The target is a universal stress protein family protein from Kribbella.

Target sequence: MRGNDTKDDQNGWFDVAVLVEREVTGTAARRMVELYQMKSAPLRYNLVRSRLATPETEADQLMQKSLERLESLGVEVTGTVTDQEPIEALADLVGVTSSEEAVVVTDRHRVAEMFRRDLASQARTRLDLPLFHLVNR

Starting nanobody, numbered sequentially along the chain: QVQLQESGGGLVQAGGSLRLSCAASGFKVSFYKMGWYRQAPGKEREFVAWIGVSGSTDYADSVKGRFTISRDNAKNTVYLQMNSLKPEDTAVYYCARLGEGGGGSRIYWGQGTQVTVSS

Computed backbone of the complex, before any changes:
């Protein structure tokens, strides 16, 4: 059965778009799953990371580890590493996946980082959907 | 652009073996749940096997113990090893990138490869 009516309530997936600055650590993965554990619908996390200024091999390896950590907690996952700017990539992902909510996962930023450091604030400005910010420990 | 290209199908005698390949481009196979489905004439497409991001697998009951799904991430290719083939395995076999069904997710299908198992 495919192709008909599948985009409606009958499929019941709860999709989450996840912008990953670098990776999803084990702690962040557990917290991400906890955010939605009371939902009755099946959960799917759609991850995107920009590779700008990062060698492709490292970005792919980190995405692979992030996806495995989440899948090991019993949720469905997809991943993309892209050349787009991070906020644009997240916006596109929300549209393509029809995600219900978004999560931004960042590392802790050091005091010495000069400026604009909060991808979550940028995402909230750009997007009009519920959004959570998780910081890797 | 996402593309999936199956190969390795053909005619084989019952009891024989075949290995199907699915070469992917436009994405990394290891970032998605990947699957094999099949469709016999006049029937709906049915699930055969999937391999998850972590490498976990599952199979339709009708093929358990006979078929093995695997992948080679370096070649960006998914395989279906089919052993102890039976006439009822005759079908067009499709590789799929799974978005887990409905919602706004898209399932990307290959063009299919014919497997025919003769008595």
């Amino acid at each position: 059965m495919r192709g008909n009516d599948t985009k409606d309530d009958q499929n019941g997936w709860f999709d989450v778009a996840v912008l990953v600055e670098r990776e999803v650590t084990g702690t962040a993965a557990r917290r991400m799953v906890e955010l939605y554990q009371m939902k009755s619908a099946p959960l799917r996390y759609n991850l995107v990371r920009s590779r700008l200024a990062t060698p492709e091999t490292e970005a792919d390896q980190l995405m692979q580890k992030s996806l495995e950590r989440l899948e090991s907690l019993g949720v469905e996952v997809t991943g993309t590493v892209t050349d787009q700017e991070p906020i644009e990539a997240l916006a596109d992902l929300v549209g393509v996946t029809s995600s219900e909510e978004a999560v931004v996962v960042t590392d802790r930023h050091r005091v010495a980082e000069m400026f604009r450091r909060d991808l979550a604030s940028q995402a909230r400005t750009r997007l009009d959907l519920p959004l959570f910010h998780l910081v890797n420990r | 652009q996402v593309q999936l290209q199956e190969s390795g199908g053909g005619l084989v005698q019952a009891g024989g073996s075949l290995r199907l390949s699915c070469a992917a481009s436009g994405f990394k196979v290891s970032f998605y749940k990947m699957g094999w489905y099949r469709q016999a004439p006049g029937k709906e497409r049915e699930f055969v096997a999937w391999i998850g991001v972590s490498g976990s697998t599952d199979y339709a009951d009708s093929v358990k113990g006979r078929f093995t799904i695997s992948r080679d991430n370096a070649k960006n290719t998914v395989y279906l090893q089919m052993n102890s083939l039976k006439p009822e395995d005759t079908a067009v076999y499709y590789c799929a990138r799974l978005g887990e069904g409905g919602g706004g997710s898209r399932i990307y299908w290959g063009q299919g490869t014919q497997v025919t198992v003769s008595s």

All structures and effects on binding described here are computed predictions, not measurements.

## Candidate 1: Y32L

Binder Y32, in CDR1, rests against target T78 and hydrogen bonds to the backbone of target G79. With Y32L, predicted binding is stronger, and this candidate becomes the running best. Leucine keeps the T78 contact and gives up the hydrogen bond as the binder shifts. That bond appears dispensable, and a smaller side chain may let the loop settle better against the target strand.

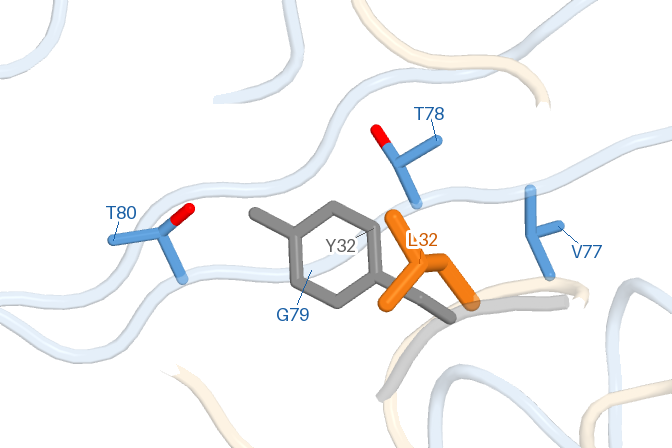
Y32L is shown with the old side chain in gray, the new one in orange and target V77, T78, G79 and T80 in blue. In every panel, a dashed line is a polar contact in that particular model; the description keeps to bonds found in a majority of the models.

## Candidate 2: F31H

F31H replaces a CDR1 ring that contacts target D60, M63, Q64 and L67 on a helix and G79 and V81 on a strand, while its backbone hydrogen bonds to that of G79. The candidate ranks far lower than the running best and is dropped. No reliable binding mode emerges, possibly because histidine is too small and polar for this largely nonpolar site.

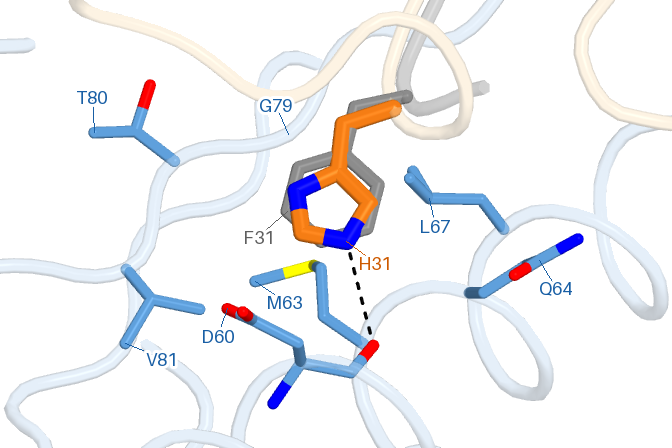
F31H is shown among target residues including M63, L67 and V81.

## Candidate 3: F31Y

F31Y adds a hydroxyl to the same binder ring between the target's helix and strand. Predicted binding is far weaker, so F31 stays. Tyrosine keeps the backbone bond to target G79, hydrogen bonds to D60 and reaches T80, but loses the packing against D60 and Q64. Accommodating the hydroxyl probably displaces the ring, at a cost the new bond does not repay.

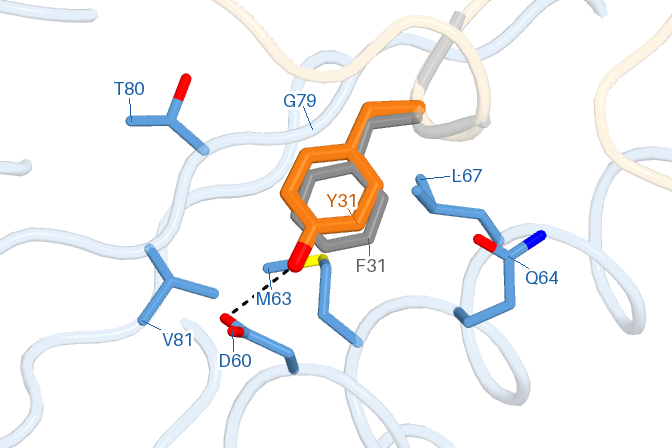
F31Y is shown with target residues including D60, Q64 and T80.

## Candidate 4: G99E

Binder G99, in CDR3, hydrogen bonds through its backbone to target R44, and G99E gives it an acidic side chain. This candidate ranks lower and is set aside. The glutamate finds no lasting partner and the R44 bond disappears, although neighboring binder E100 gains contact with target T97. The loop may depend on the flexibility or small size of glycine.

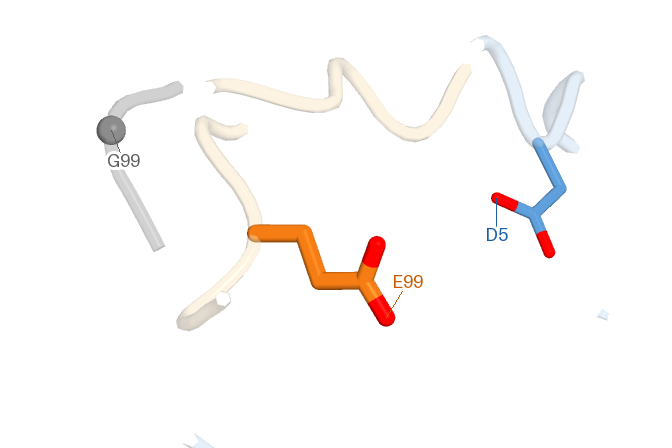
G99E is shown with target D5, the old binder overlaid on the new pose.

## Candidate 5: F31Q

F31Q puts a flexible amide in place of the binder ring that lies against target M63, L67 and V81. The candidate is predicted to bind far more weakly and is discarded. Its placement on the target is uncertain. Glutamine likely cannot supply the broad nonpolar face of phenylalanine.

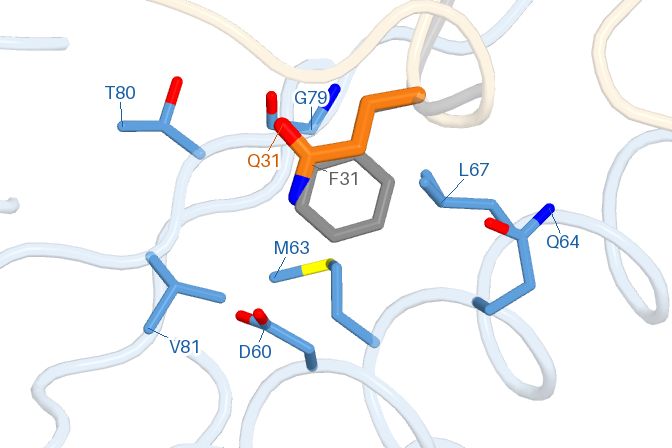
F31Q is overlaid on the earlier pose near target M63, L67 and V81.

## Candidate 6: V53L

V53L lengthens a CDR2 side chain that touches target L67, E68 and V77, at a position whose backbone hydrogen bonds to target E71. It ranks far lower than the running best, which keeps valine. The complex can no longer be modelled with confidence. Since both residues are hydrophobic, the likely problem is the extra length or different branching of leucine.

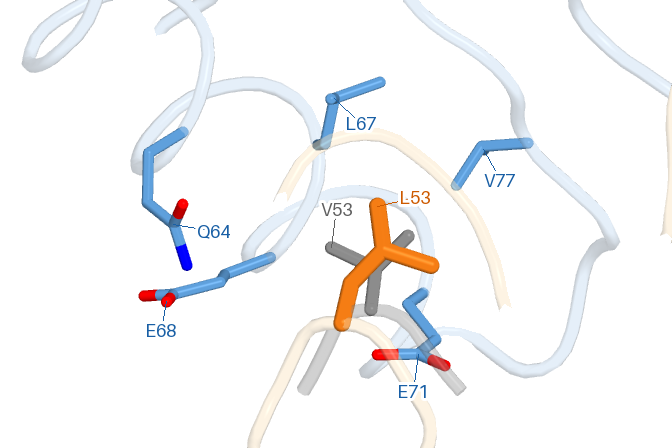
V53L is shown with target Q64, L67, E68, E71 and V77.

## Candidate 7: F31I

F31I exchanges the binder ring spanning the target's helix and strand for a branched aliphatic group. Predicted binding is much weaker, and the edit is not kept. No dependable pose is found. Together with the other substitutions here, this suggests that hydrophobicity alone is insufficient and that the site favors a flat, nonpolar ring.

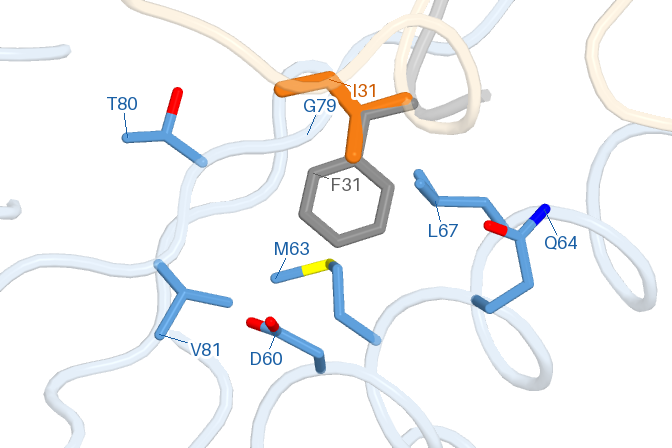
F31I is overlaid on the earlier pose beside target M63, L67 and V81.

## Candidate 8: S54R

Binder S54, in CDR2, hydrogen bonds to target E71 through both backbone and side chain. S54R ranks far lower and leaves the running best unchanged. The binder has no well-defined position on the target. Although arginine complements glutamate in charge, it is probably too long to reproduce the close hydrogen bonding of serine.

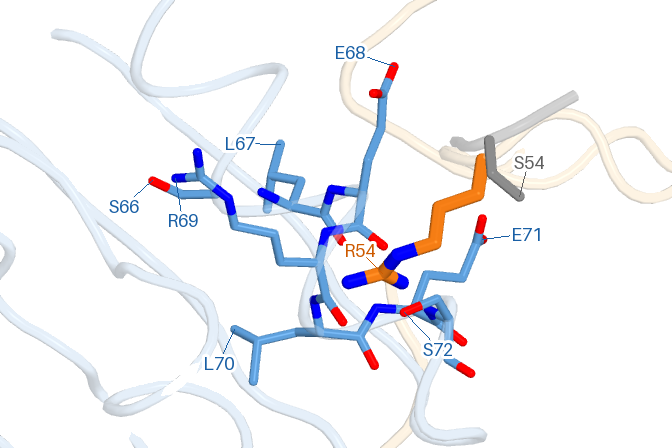
S54R is overlaid on the earlier pose along target residues S66 to S72.

## Candidate 9: G52R

G52R adds a long, basic side chain at a CDR2 position that only grazes target E71. The candidate is predicted to bind more tightly and becomes the running best, carrying Y32L/G52R. The arginine lies against E71, and binder V53 gains contact with E71 while losing target V77. Fuller contact around this glutamate may explain the gain, as no salt bridge is seen.

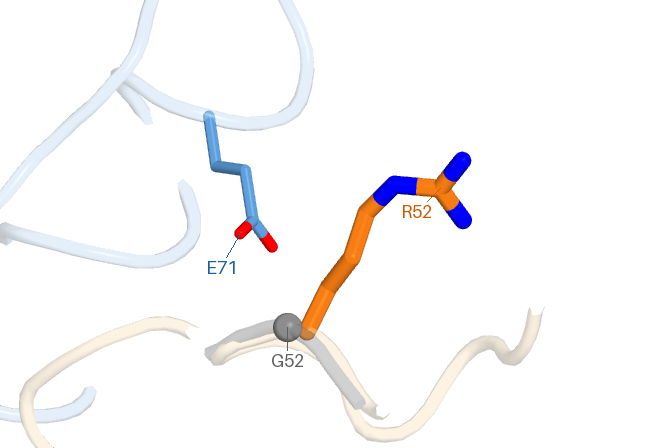
G52R is shown beside target E71.

## Candidate 10: F31H

F31H recurs, now alongside binder R52, with the phenylalanine still making the same helix and strand contacts. Predicted binding is again far weaker, and F31 is retained. The variant cannot be placed reliably, which suggests that the added CDR2 contact does not make up for losing this ring.

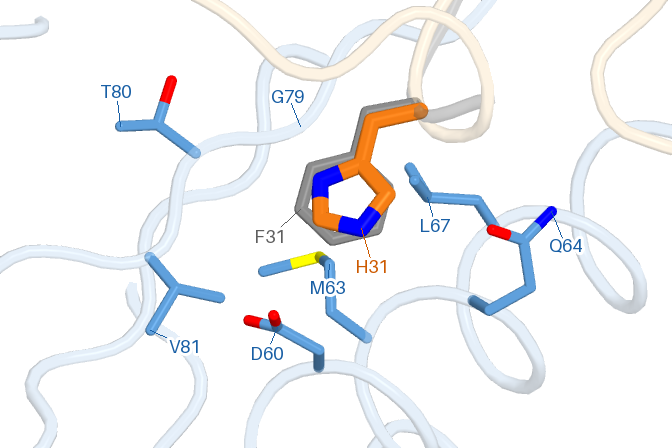
F31H is overlaid on the earlier pose near target M63, Q64, L67 and V81.

## Candidate 11: R52S

R52S swaps the binder arginine lying against target E71 for a small polar residue. The candidate ranks about the same, and R52 stays. Serine hydrogen bonds to E71, and in the shifted pose binder V53 regains target V77 but loses its packing against E68 and E71. Engaging E71 from position 52 therefore seems to matter more than positive charge.

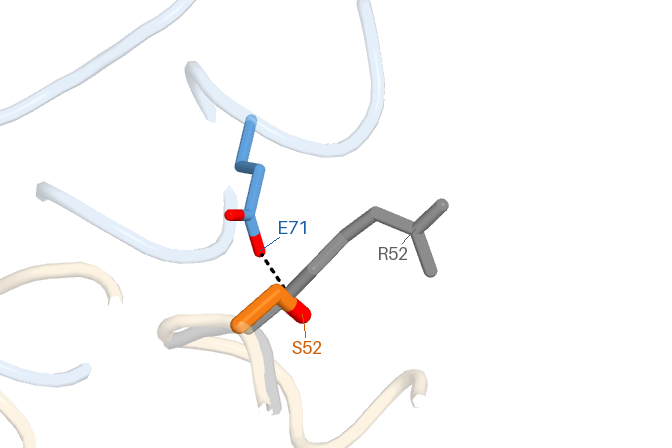
R52S is shown beside target E71.

## Candidate 12: L32N

L32N places an amide of similar size where the binder leucine meets target T78. Predicted binding is essentially unchanged, so leucine remains. Asparagine only brushes target T78 and G79. As the pose moves, binder V53 trades target E68 for V77, binder L98 reaches target W13, and binder G102 loses a backbone bond to target T97. These changes may offset one another.

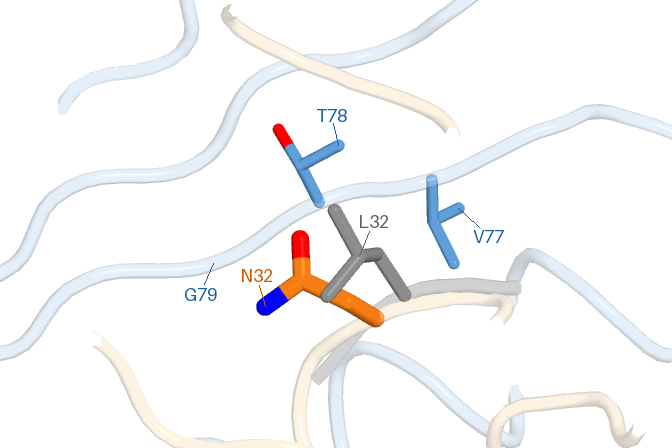
L32N is shown with target V77, T78 and G79.

## Candidate 13: S105N

Binder S105, in CDR3, hydrogen bonds to target W13. S105N ranks about level with the running best and is not carried forward. Asparagine bonds to both W13 and target R44 and also leans against W13. The pose shifts, restoring binder V53's contact with target V77 but breaking the bond between binder G102 and target T97, which may cancel the local gains.

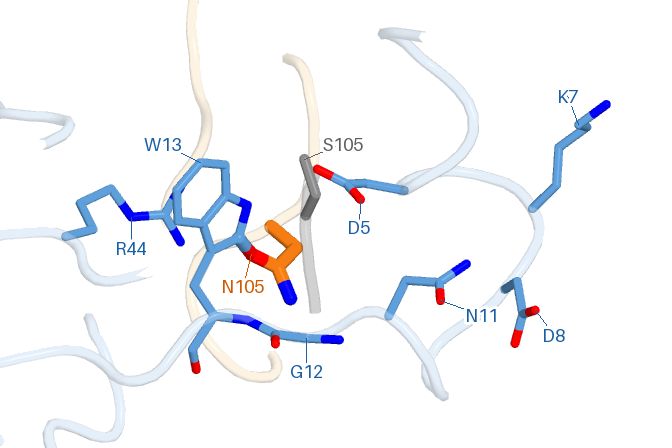
S105N is shown with target residues including W13 and R44.

## Candidate 14: E100L

E100L removes the charge from a CDR3 residue that sits against target V96 and T97. Predicted binding is stronger, making Y32L/G52R/E100L the running best. In a shifted pose, leucine contacts target T78, and binder R106 forms a salt bridge with target D15 while approaching the like-charged R44. Binder V53 trades packing against target E71 for V77, and binder G102 loses its bond to T97. The benefit could come from the nonpolar contact, the rearranged loop or both.

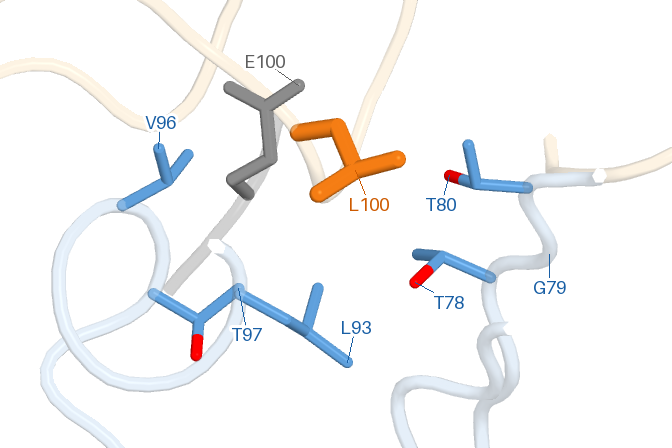
E100L is shown with target residues including T78, V96 and T97.

## Candidate 15: I107V

I107V shortens a CDR3 residue that has no persistent contact with the target. The ranking hardly moves, and isoleucine is kept. Valine also stays free of the target, while binder V53 gains a backbone hydrogen bond to target Q64. The result fits a side chain that contributes little to the interface.

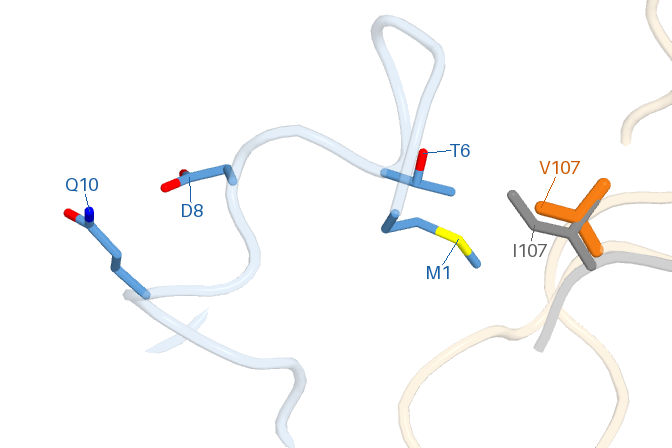
I107V is shown with target M1, T6, D8 and Q10.

## Candidate 16: G99D

G99D introduces a short acid at the binder glycine, which now lightly touches target R44, N46 and T78. The candidate is predicted to bind more weakly and is dropped. Aspartate only skims R44, and as the pose shifts, binder R106 loses its salt bridge to target D15 and its bond to T97. Binder V53 and S105 gain contacts with target Q64 and D9, respectively, without compensating. As with G99E, an acidic side chain here probably disturbs CDR3.

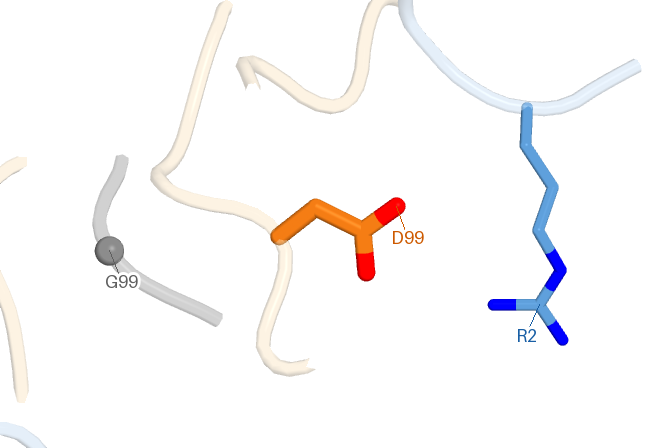
G99D is shown with target R2, the old binder overlaid on the new pose.

## Candidate 17: I107D

I107D puts a negative charge at the CDR3 position where isoleucine lacks a stable target partner. Predicted binding is about the same, and the running best stands. The aspartate lies near target D9, but the like charges carry no evident penalty, perhaps because they remain exposed to solvent.

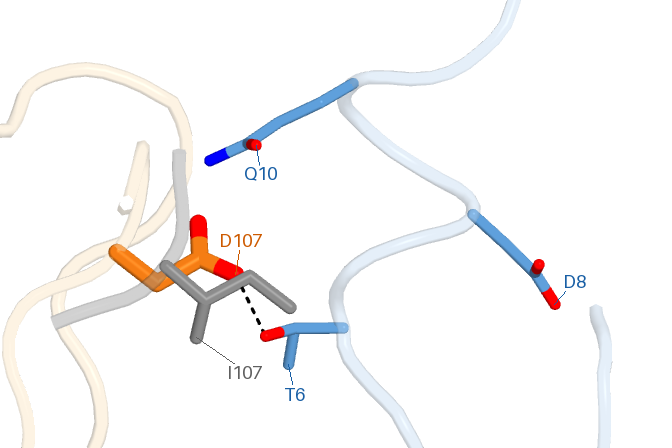
I107D is shown with target T6, D8 and Q10.

## Candidate 18: R106K

R106K alters the CDR3 arginine that pairs with target D15, lies near R44, hydrogen bonds to N46 and the T97 backbone, and rests against T97. The two designs rank about equally, so arginine stays. Lysine keeps the salt bridge, the T97 bond and the proximity to R44. It loses the N46 bond and T97 packing but touches target Q10. The shared positive charge is likely the important feature.

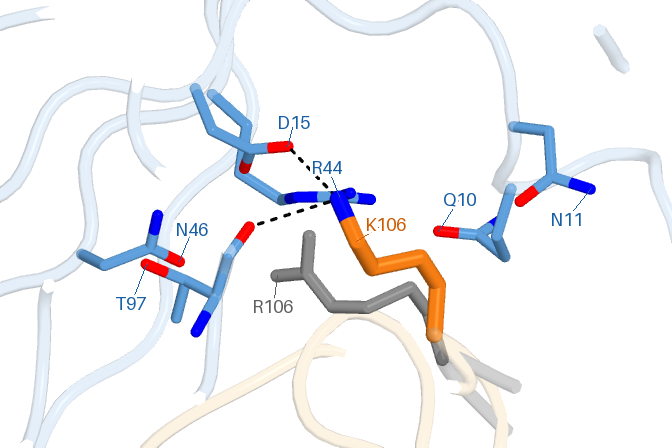
R106K is shown with target Q10, N11, D15, R44, N46 and T97.

## Final design and target preferences

The best design overall is Y32L/G52R/E100L, which ranks far higher than the starting nanobody and has a confidently predicted interface.

Final sequence: QVQLQESGGGLVQAGGSLRLSCAASGFKVSFLKMGWYRQAPGKEREFVAWIRVSGSTDYADSVKGRFTISRDNAKNTVYLQMNSLKPEDTAVYYCARLGLGGGGSRIYWGQGTQVTVSS

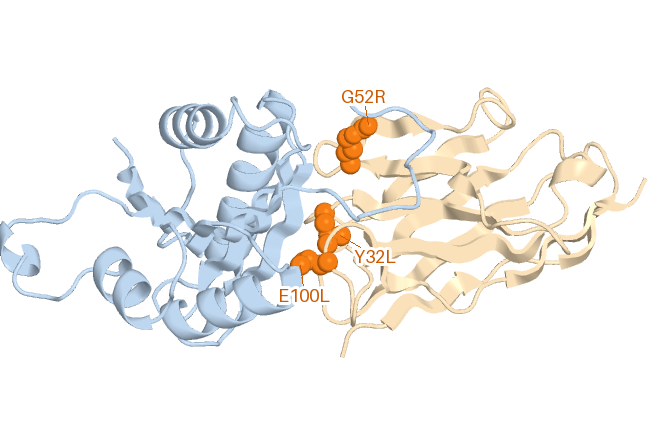
The final complex shows the target in pale blue and the binder in pale orange, with the Y32L/G52R/E100L side chains as orange spheres.

The predictions favor a binder anchored by phenylalanine at position 31, between the target helix bearing M63 and L67 and the strand bearing G79 and V81. Nearby, binder K28 and K33 form salt bridges with target D60 and E76, and binder S30 hydrogen bonds to target Q64, although no edit tests these three. At binder position 32, leucine is preferred to tyrosine, and asparagine does about as well as leucine.

In CDR2, the predictions favor a compact valine at 53, serine at 54 to hydrogen bond with target E71, and a side chain at 52, arginine or serine, that also engages E71. In CDR3, they favor glycine at 99, leucine over glutamate at 100, and probably a basic residue at 106 facing target D15. Binder positions 105 and 107 tolerate the edits tried.

The largest predicted losses come from replacing binder F31, even with tyrosine, or enlarging V53 or S54, and acidic residues at binder position 99 are also best avoided.